Biochemist: The target is the ubiquinol-cytochrome c reductase iron-sulfur subunit from Alcanivorax: MALEEHSGELRDPDSDVNQQPDYARNAVRSIRDDIFVAVGICTHLGCVPNYEPDGRAEVKHALFFCPCHGSKFDLAGRVFKGVPAPTNLIIPPHQYLGNNVLEIGSDATTS

The starting antibody Fv, numbered sequentially along each chain, is: VH: EVQLVESGGGLMRPGGSLKLSCAASGFTFSLSSFSWVRQTPEKRLEWVAYIHIMGYRKYYADTEKGRFTISRDNAKNTLYLQLSSLKIEDTAMYYCVRYPVNGTPETYWGQGTSVTVSS VL: DIKMTQSPSSMYASLGERVTFTCKASQDIKDVVSWFQQRPGKSPKTLIYRSSYLADGVPSRFSGSGSGQDYSLTISSLEYEDMGVYFCLQEWDIVGTFGGGTKLELK

A model of the two together, with the target as the first chain:
């Protein structure tokens, strides 16, 4: 499903609030469009969102849903309107060391 | 076993400053979020501050904005609350609270540390 | 900014009675409310989150309901260990607001 089809339902569809490194400030919030890397902790009060492939809470497509207070995030970790979480999920610093290695917690951009 | 141990409370005059500590053990501190919650002499509960995992974001009650600073030292497994410009209304038992616990919206509370502000 | 008005401030009830606590929010909080129990001499414990979901290990005699601005907690049949103070908390704001509490005592 194209992530842009639901941008009108999102609180911050363009990721204007800095919850990601600059290289992940794009529609898929990723370096590679086939791998999504995020901190799996709800930006509301720190519960763990669940992957819901069949939808949840009036959303009929796959999303991340936090069961603690009902916050919803799309598959790029962008938060929906009308939920208590204030920001998109955090994308940590990360980088690919060749095609087979993903390093999380640091990247090539240090200054 | 999970433990949260607050310290640093005491008797203060209005306008004073105090730093509360909460030593944590028995769980992965850096993957947990924390709050400071206080209980007044009238037994009312007031959520004072919240700090997200690893300190990415901090949030404060409007009435405490600018006077209190929540912080964490993940290497020492310690949560802090810096109280400044103390008022008589800040008199309370201050609790360190782990929230959420194990991915559920449960709370785990320490024993509290007492702060009394009087002239 | 969101105020939680909790009533009554205290109540007396007998074992086996149905007991209901109420909270009113100053605005729609879309079910983002928790209920806490504080037994004498103990720290508060979460009973209900997101208006109607039981926290782990909470007995099924506790239930929560409500929507919009009006929320309630019910004990279907009061037991001796249910004595204490009950608080609601809005968590729509990251730093939420507690209600004033309701003290529950046995007759």
């Amino acid at each position: 499903m194209a992530l842009e089809e639901h941008s009108g339902e999102l609180r911050d569809p363009d990721s204007d609030v800095n919850q990601q490194p600059d290289y992940a400030r794009n529609a898929v919030r990723s370096i590679r469009d086939d791998i999504f890397v995020a901190v799996g902790i709800c930006t509301h009060l720190g519960c763990v969102p669940n992957y819901e492939p069949d939808g949840r809470a009036e959303v009929k497509h796959a999303l991340f849903f936090c069961p603690c207070h009902g916050s919803k995030f799309d598959l790029a970790g962008r938060v929906f309107k009308g939920v208590p979480a204030p920001t998109n999920l955090i994308i940590p610093p990360h980088q690919y060391l060749g095609n087979n290695v993903l390093e999380i917690g640091s990247d090539a951009t240090t200054s | 076993e999970v433990q949260l141990v607050e310290s640093g409370g005491g008797l203060m005059r209005p306008g004073g400053s105090l730093k509360l500590s909460c030593a944590a053990s028995g769980f992965t501190f850096s993957l947990s979020s924390f709050s400071w919650v206080r209980q007044t002499p009238e037994k009312r509960l007031e959520w004072v501050a919240y700090i997200h995992i690893m300190g990415y974001r901090k949030y404060y009650a409007d009435t405490e904005k600018g006077r209190f600073t929540i912080s964490r030292d993940n290497a020492k497994n310690t949560l802090y609350l810096q109280l400044s410009s103390l008022k008589i209304e800040d008199t309370a038992m201050y609790y360190c609270v782990r929230y959420p616990v194990n991915g559920t919206p449960e709370t785990y509370w320490g024993q509290g540390t007492s702060v009394t502000v009087s002239s | 900014d969101i105020k939680m008005t909790q009533s009554p401030s205290s109540m007396y009830a007998s074992l086996g009675e149905r007991v209901t606590f109420t909270c009113k929010a100053s605005q729609d909080i879309k079910d983002v409310v928790s209920w806490f129990q504080q037994r004498p001499g103990k720290s508060p414990k979460t009973l209900i989150y997101r208006s109607s979901y039981l926290a782990d290990g909470v007995p099924s005699r506790f239930s929560g309901s409500g929507s919009g601005q009006d929320y309630s907690l019910t004990i279907s049949s009061l037991e001796y260990e249910d004595m204490g103070v009950y608080f609601c908390l809005q968590e729509w704001d990251i730093v939420g607001t507690f209600g004033g509490g309701t003290k529950l005592e046995l007759k």

Structural biologist: All structures and binding outcomes here are computed predictions, with no experiment behind them.

Biochemist: What does light-chain Y53I do?

Structural biologist: It is expected to make no difference, so the starting design remains the parent. Neither tyrosine nor isoleucine at this CDR-L2 position keeps a steady contact with the target.

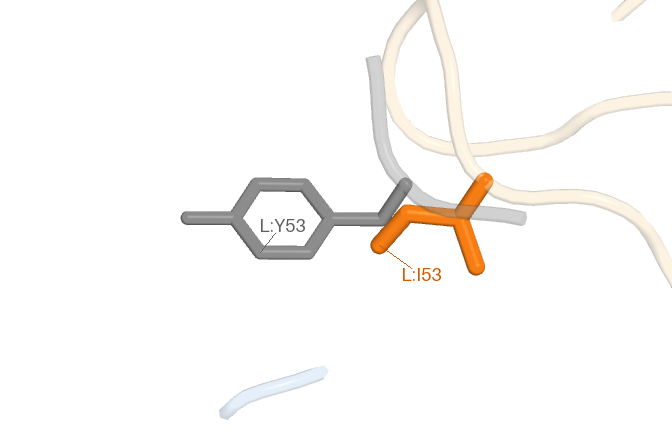
Light-chain Y53I, with the old side chain gray and the new orange; target residues, blue in close-ups, are too distant to appear here. Throughout, dashed lines are the polar contacts of just the one model drawn; the description keeps to bonds found in a majority of the models.

Biochemist: How about heavy-chain P105Y with light-chain W92Y/I94F?

Structural biologist: That combination is expected to hurt. In CDR-H3, tyrosine meets target C68 and H69 as proline does. In CDR-L3, F94 adds target L45, while Y92 keeps target G82 and V83 but loses P84. The smaller ring may cover that patch less well, though no single mutation can be blamed.

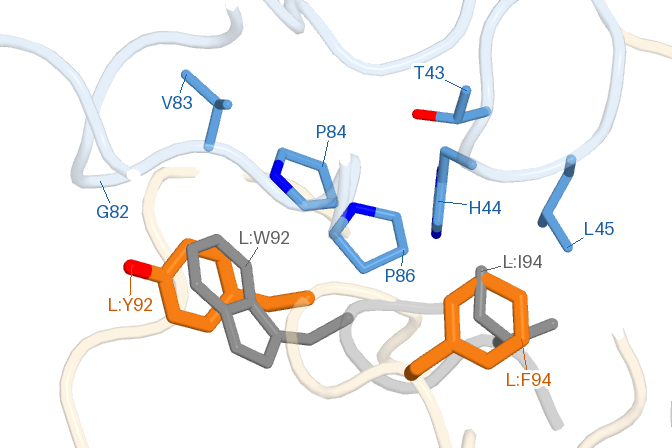
Light-chain W92Y/I94F beside target H44, L45, G82, V83, P84 and P86.

Biochemist: And light-chain E91S?

Structural biologist: Predicted binding stays level, and the parent stands. Serine gives up this CDR-L3 glutamate's packing against target L45 and H69 and its hydrogen bond to H69. The backbone bond to target H44 survives, which suggests the side chain is dispensable.

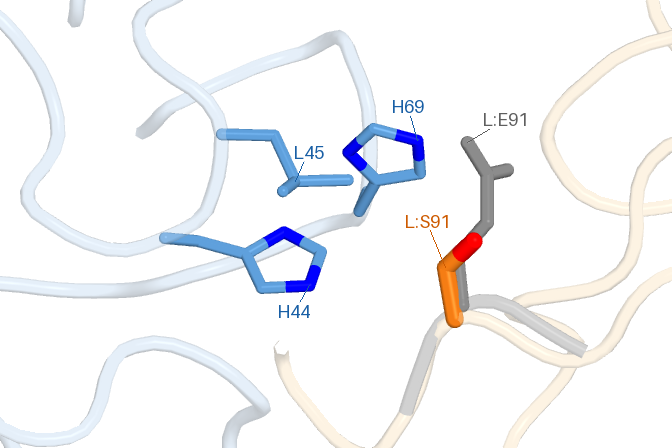
Light-chain E91S with target H44, L45 and H69.

Biochemist: What happens with light-chain Y49L?

Structural biologist: It is expected to hurt. Either residue at this framework position only grazes target C68, and neighboring light-chain R50 even gains packing against target P67. The contacts don't explain the loss.

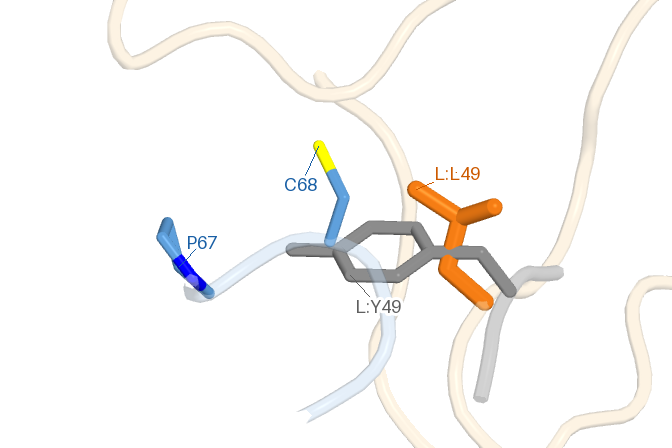
Light-chain Y49L near target P67 and C68.

Biochemist: What about heavy-chain Y50F/Y99V plus light-chain R50T?

Structural biologist: No net change is expected, so none is kept. Heavy-chain F50 still rests on target L45, but V99 scarcely reaches it. Light-chain T50 loses arginine's bond to the target P67 backbone and most of its contact with C68 and H69. Meanwhile heavy-chain N102 picks up target C47 and V48, perhaps compensating.

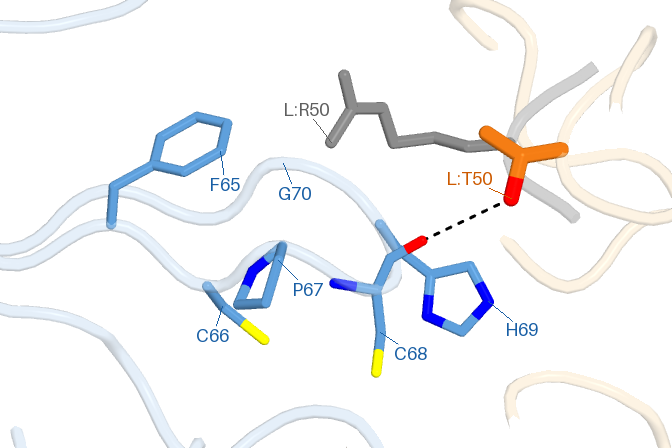
Light-chain R50T facing target P67, C68 and H69.

Biochemist: How does heavy-chain G103D fare?

Structural biologist: It comes out neutral and is set aside. This CDR-H3 glycine merely brushes target C68, and aspartate finds no lasting partner.

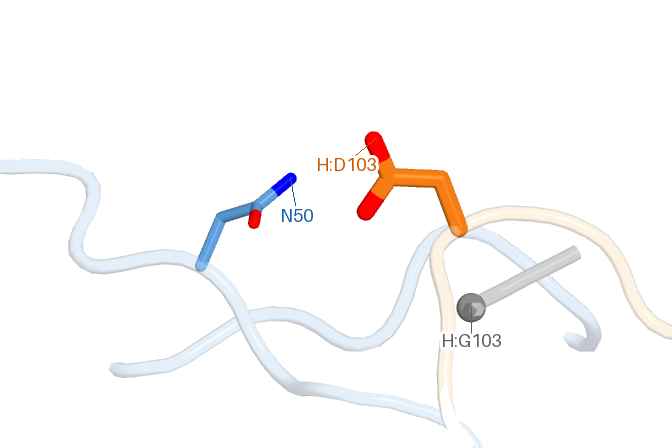
Heavy-chain G103D near target N50.

Biochemist: And heavy-chain P105W, in the same loop?

Structural biologist: It is expected neither to help nor to hurt, so proline stays. Tryptophan keeps target C68 and H69, adds L45 and C47, and hydrogen-bonds to H69, while heavy-chain V101 gains a backbone bond with target V48. Why these additions bring no benefit is unclear.

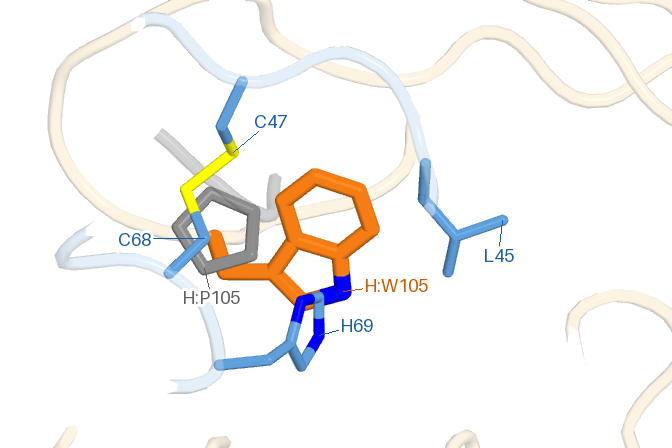
Heavy-chain P105W among target L45, C47, C68 and H69.

Biochemist: What does heavy-chain Y99L do?

Structural biologist: This mutation is expected to hurt. The CDR-H3 tyrosine lies against target L45, which leucine hardly reaches, and heavy-chain H52 loses target T43. The ring's reach probably matters. Valine also thins the L45 contact, but other changes in that candidate may mask the cost.

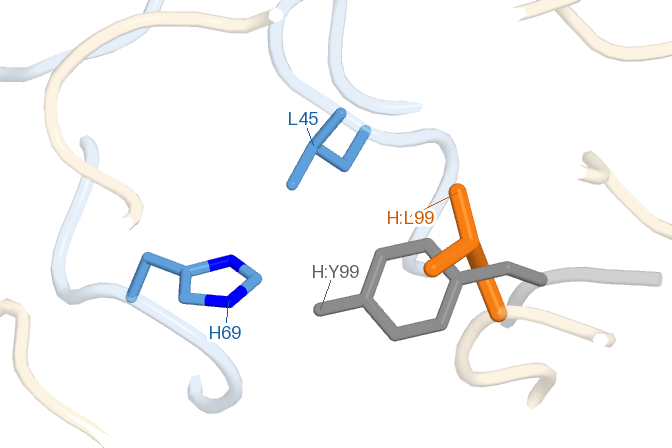
Heavy-chain Y99L with target L45 and H69.

Biochemist: What about light-chain V32I?

Structural biologist: The prediction is essentially unchanged, as is the parent. Both side chains in CDR-L1 sit against target H69 and P84. Light-chain K30 gains a bond to the target G82 backbone while light-chain E91 loses target H69, possibly an even trade.

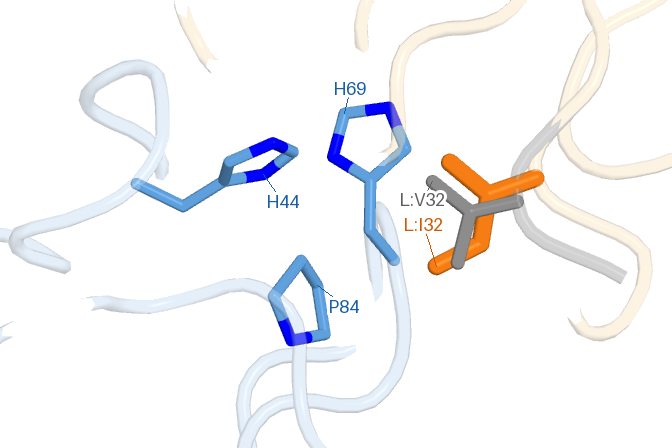
Light-chain V32I beside target H44, H69 and P84.

Biochemist: And heavy-chain G103K?

Structural biologist: It is expected to help, and this candidate becomes the parent. Where glycine only skims target C68, lysine lies along V48, N50 and P67 and hydrogen-bonds to N50. Heavy-chain N102 also pairs backbones with target V48. Lysine's long hydrocarbon stem plausibly supplies packing that the short, charged aspartate cannot.

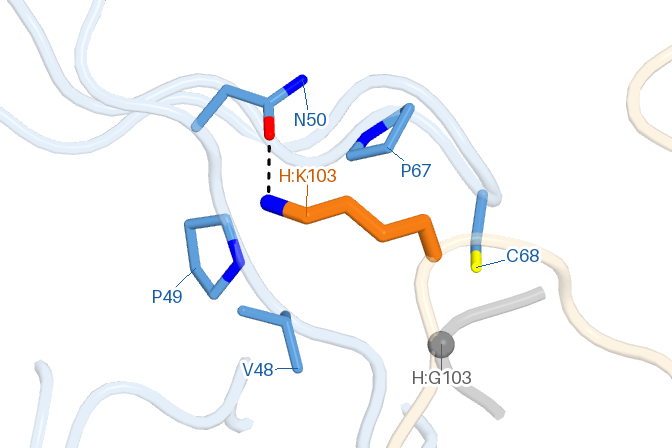
Heavy-chain G103K with target V48, N50, P67 and C68.

Biochemist: How does light-chain R50M compare?

Structural biologist: About equally in predicted binding, so arginine remains. Methionine in CDR-L2 removes a positive charge near target R56 and contacts C68 as well as H69, but forfeits the bond to the P67 backbone. Reduced repulsion may offset that loss.

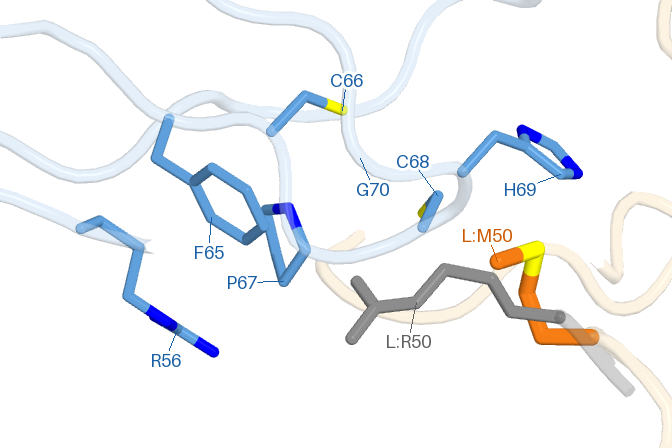
Light-chain R50M near target R56, P67, C68 and H69.

Biochemist: What happens with heavy-chain S33V/R57P/N102G?

Structural biologist: Together they are expected to help, and all three enter the parent. In CDR-H1, valine settles against target G46, which serine only grazes. In CDR-H2, proline gives up arginine's hydrogen bond to target Q19. In CDR-H3, glycine preserves the backbone pairing with target V48.

Heavy-chain Y50 also gains a bond to the target T43 backbone and contact with H44, and heavy-chain H52 gains packing against target I41. The loops may seat better, but the credit can't be divided.

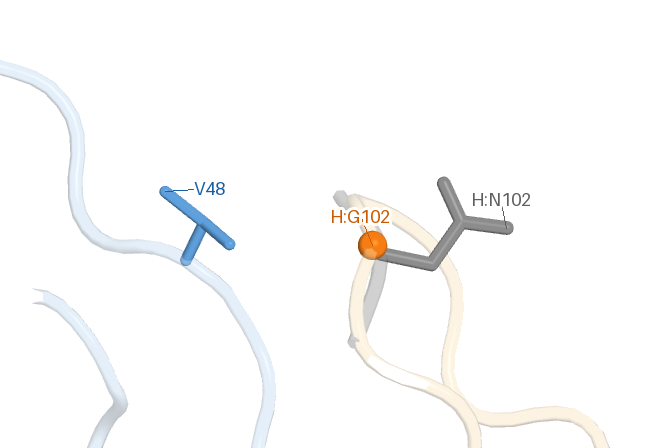
Heavy-chain N102G beside target V48.

Biochemist: And heavy-chain H52W/Y59W with light-chain I94M?

Structural biologist: That set is expected to hurt. Heavy-chain H52 bonds to the backbones of target I41 and C42; tryptophan keeps only the C42 bond and loses packing against T43. Heavy-chain W59 lets go of target P86, whereas light-chain M94 retains target H44 and P86. Heavy-chain Y50 also loses its new contacts. A disturbed CDR-H2 fit seems likely, though no mutation is isolated.

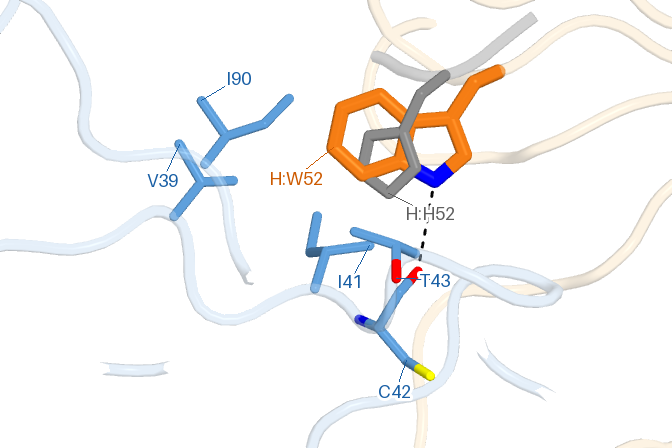
Heavy-chain H52W among target V39, I41, C42, T43 and I90.

Biochemist: What does heavy-chain K103I do?

Structural biologist: No appreciable change is expected, and lysine is retained. Isoleucine drops the contacts with target V48 and N50, hydrogen bonds included, yet still leans on P67. That suggests nonpolar packing matters more here than charge.

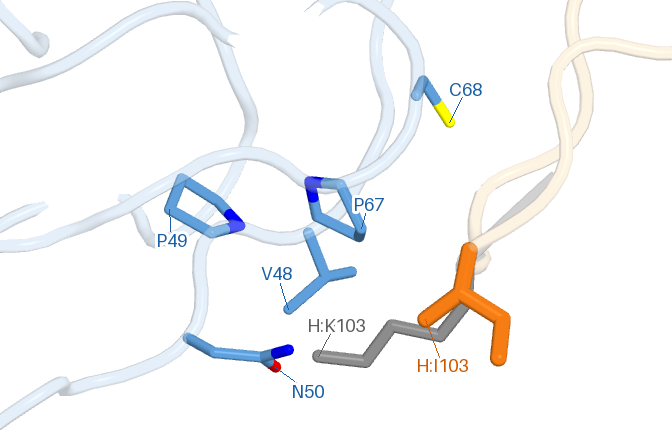
Heavy-chain K103I with target V48, N50 and P67.

Biochemist: How about heavy-chain P57L?

Structural biologist: Leucine is expected to hurt. Proline lightly touches target Q19, T87 and I90, while leucine presses against Q19 and T43. However, heavy-chain H52 loses target I90, and heavy-chain I53 loses target V39. Proline may shape the loop in a way that serves its neighbors.

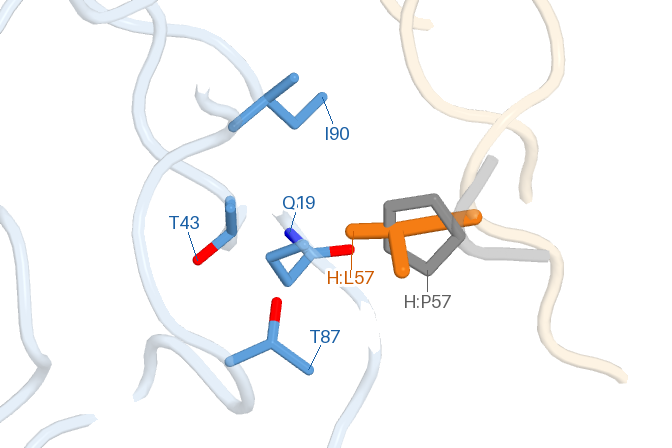
Heavy-chain P57L near target Q19, T43, T87 and I90.

Biochemist: And heavy-chain K103G?

Structural biologist: The reversion is expected to hurt. Contacts with target V48, N50 and P67 vanish, leaving a glancing touch on C68. Since isoleucine is tolerated, the position seems to need a side chain that reaches P67.

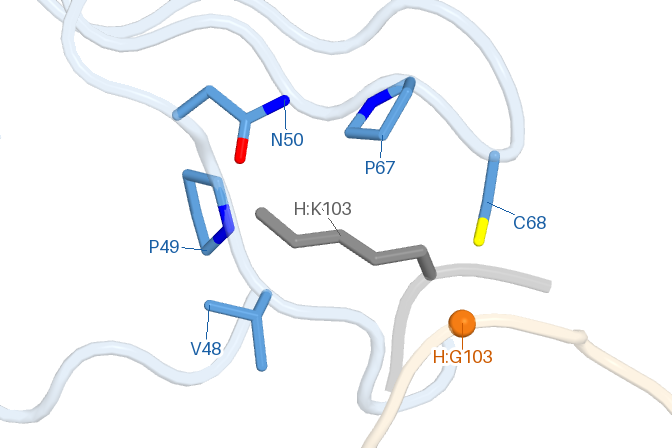
Heavy-chain K103G with target V48, N50, P67 and C68.

Biochemist: What about heavy-chain V101P?

Structural biologist: It is expected to help, giving a new parent. Valine rests on target I41, whereas proline only skims I41, G46 and V48. Elsewhere, heavy-chain M54 gains target P92, and light-chain R50 bonds to the target C68 backbone. The benefit may be indirect, with proline restraining CDR-H3 in a suitable shape.

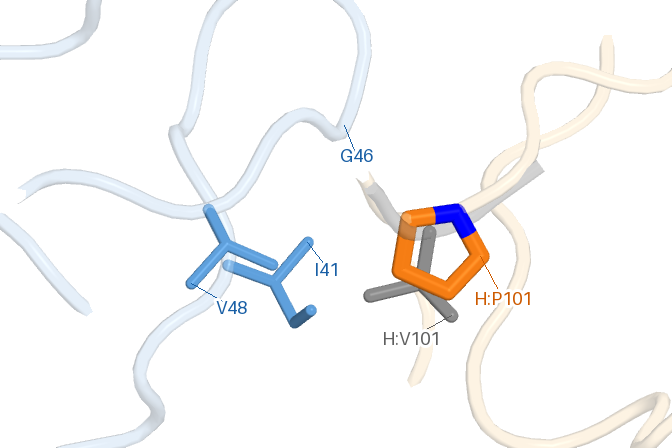
Heavy-chain V101P beside target I41, G46 and V48.

Biochemist: How does heavy-chain V33S/P57S/K103M fare?

Structural biologist: These mutations are expected to hurt, so the parent stands. S33 loosens its contact with target G46, and S57 has no stable partner. M103 lies against target N50 and P67 but lacks lysine's hydrogen bonds. Heavy-chain Y50 also loses its bonds to the target T43 and H44 backbones. Any of these losses could contribute.

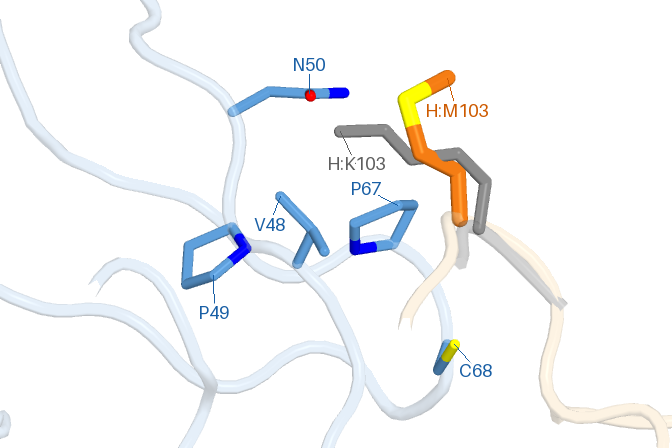
Heavy-chain K103M with target V48, N50 and P67.

Biochemist: Which candidate is best overall?

Structural biologist: The one carrying heavy-chain S33V/R57P/V101P/N102G/G103K, with the light chain unchanged. Its predicted binding is far better than the starting design's, and its interface is modelled with confidence.

Its sequence is: VH: EVQLVESGGGLMRPGGSLKLSCAASGFTFSLSVFSWVRQTPEKRLEWVAYIHIMGYPKYYADTEKGRFTISRDNAKNTLYLQLSSLKIEDTAMYYCVRYPPGKTPETYWGQGTSVTVSS VL: DIKMTQSPSSMYASLGERVTFTCKASQDIKDVVSWFQQRPGKSPKTLIYRSSYLADGVPSRFSGSGSGQDYSLTISSLEYEDMGVYFCLQEWDIVGTFGGGTKLELK

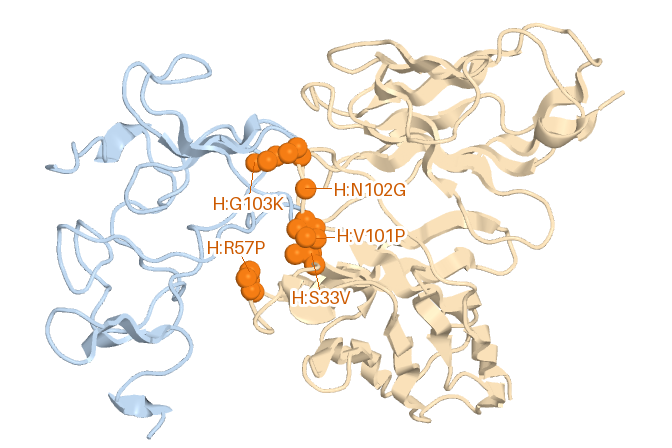
The whole final complex, with the target pale blue, the binder pale orange and side chains that differ from the start as orange spheres.

Biochemist: So what does this target want from a binder?

Structural biologist: The predictions favor hydrogen bonds to its exposed loop backbone, surrounded by nonpolar packing. Heavy-chain Y50 and H52 provide polar rings that bond along target I41 to H44, and heavy-chain Y99 reaches target L45. Light-chain W92 and I94 cover target G82 to P84 and P86, while heavy-chain P105 and light-chain R50 meet target C68 and H69.

In the heavy chain, they also favor lysine or isoleucine at 103 against target P67, prolines at 57 and 101, and, on joint evidence only, valine at 33 and glycine at 102. They disfavor leucine at heavy-chain 57 or 99 or light-chain 49, glycine at heavy-chain 103, and the combinations that replace heavy-chain H52 or light-chain W92. Extra contact from a bigger side chain does not by itself improve predicted binding.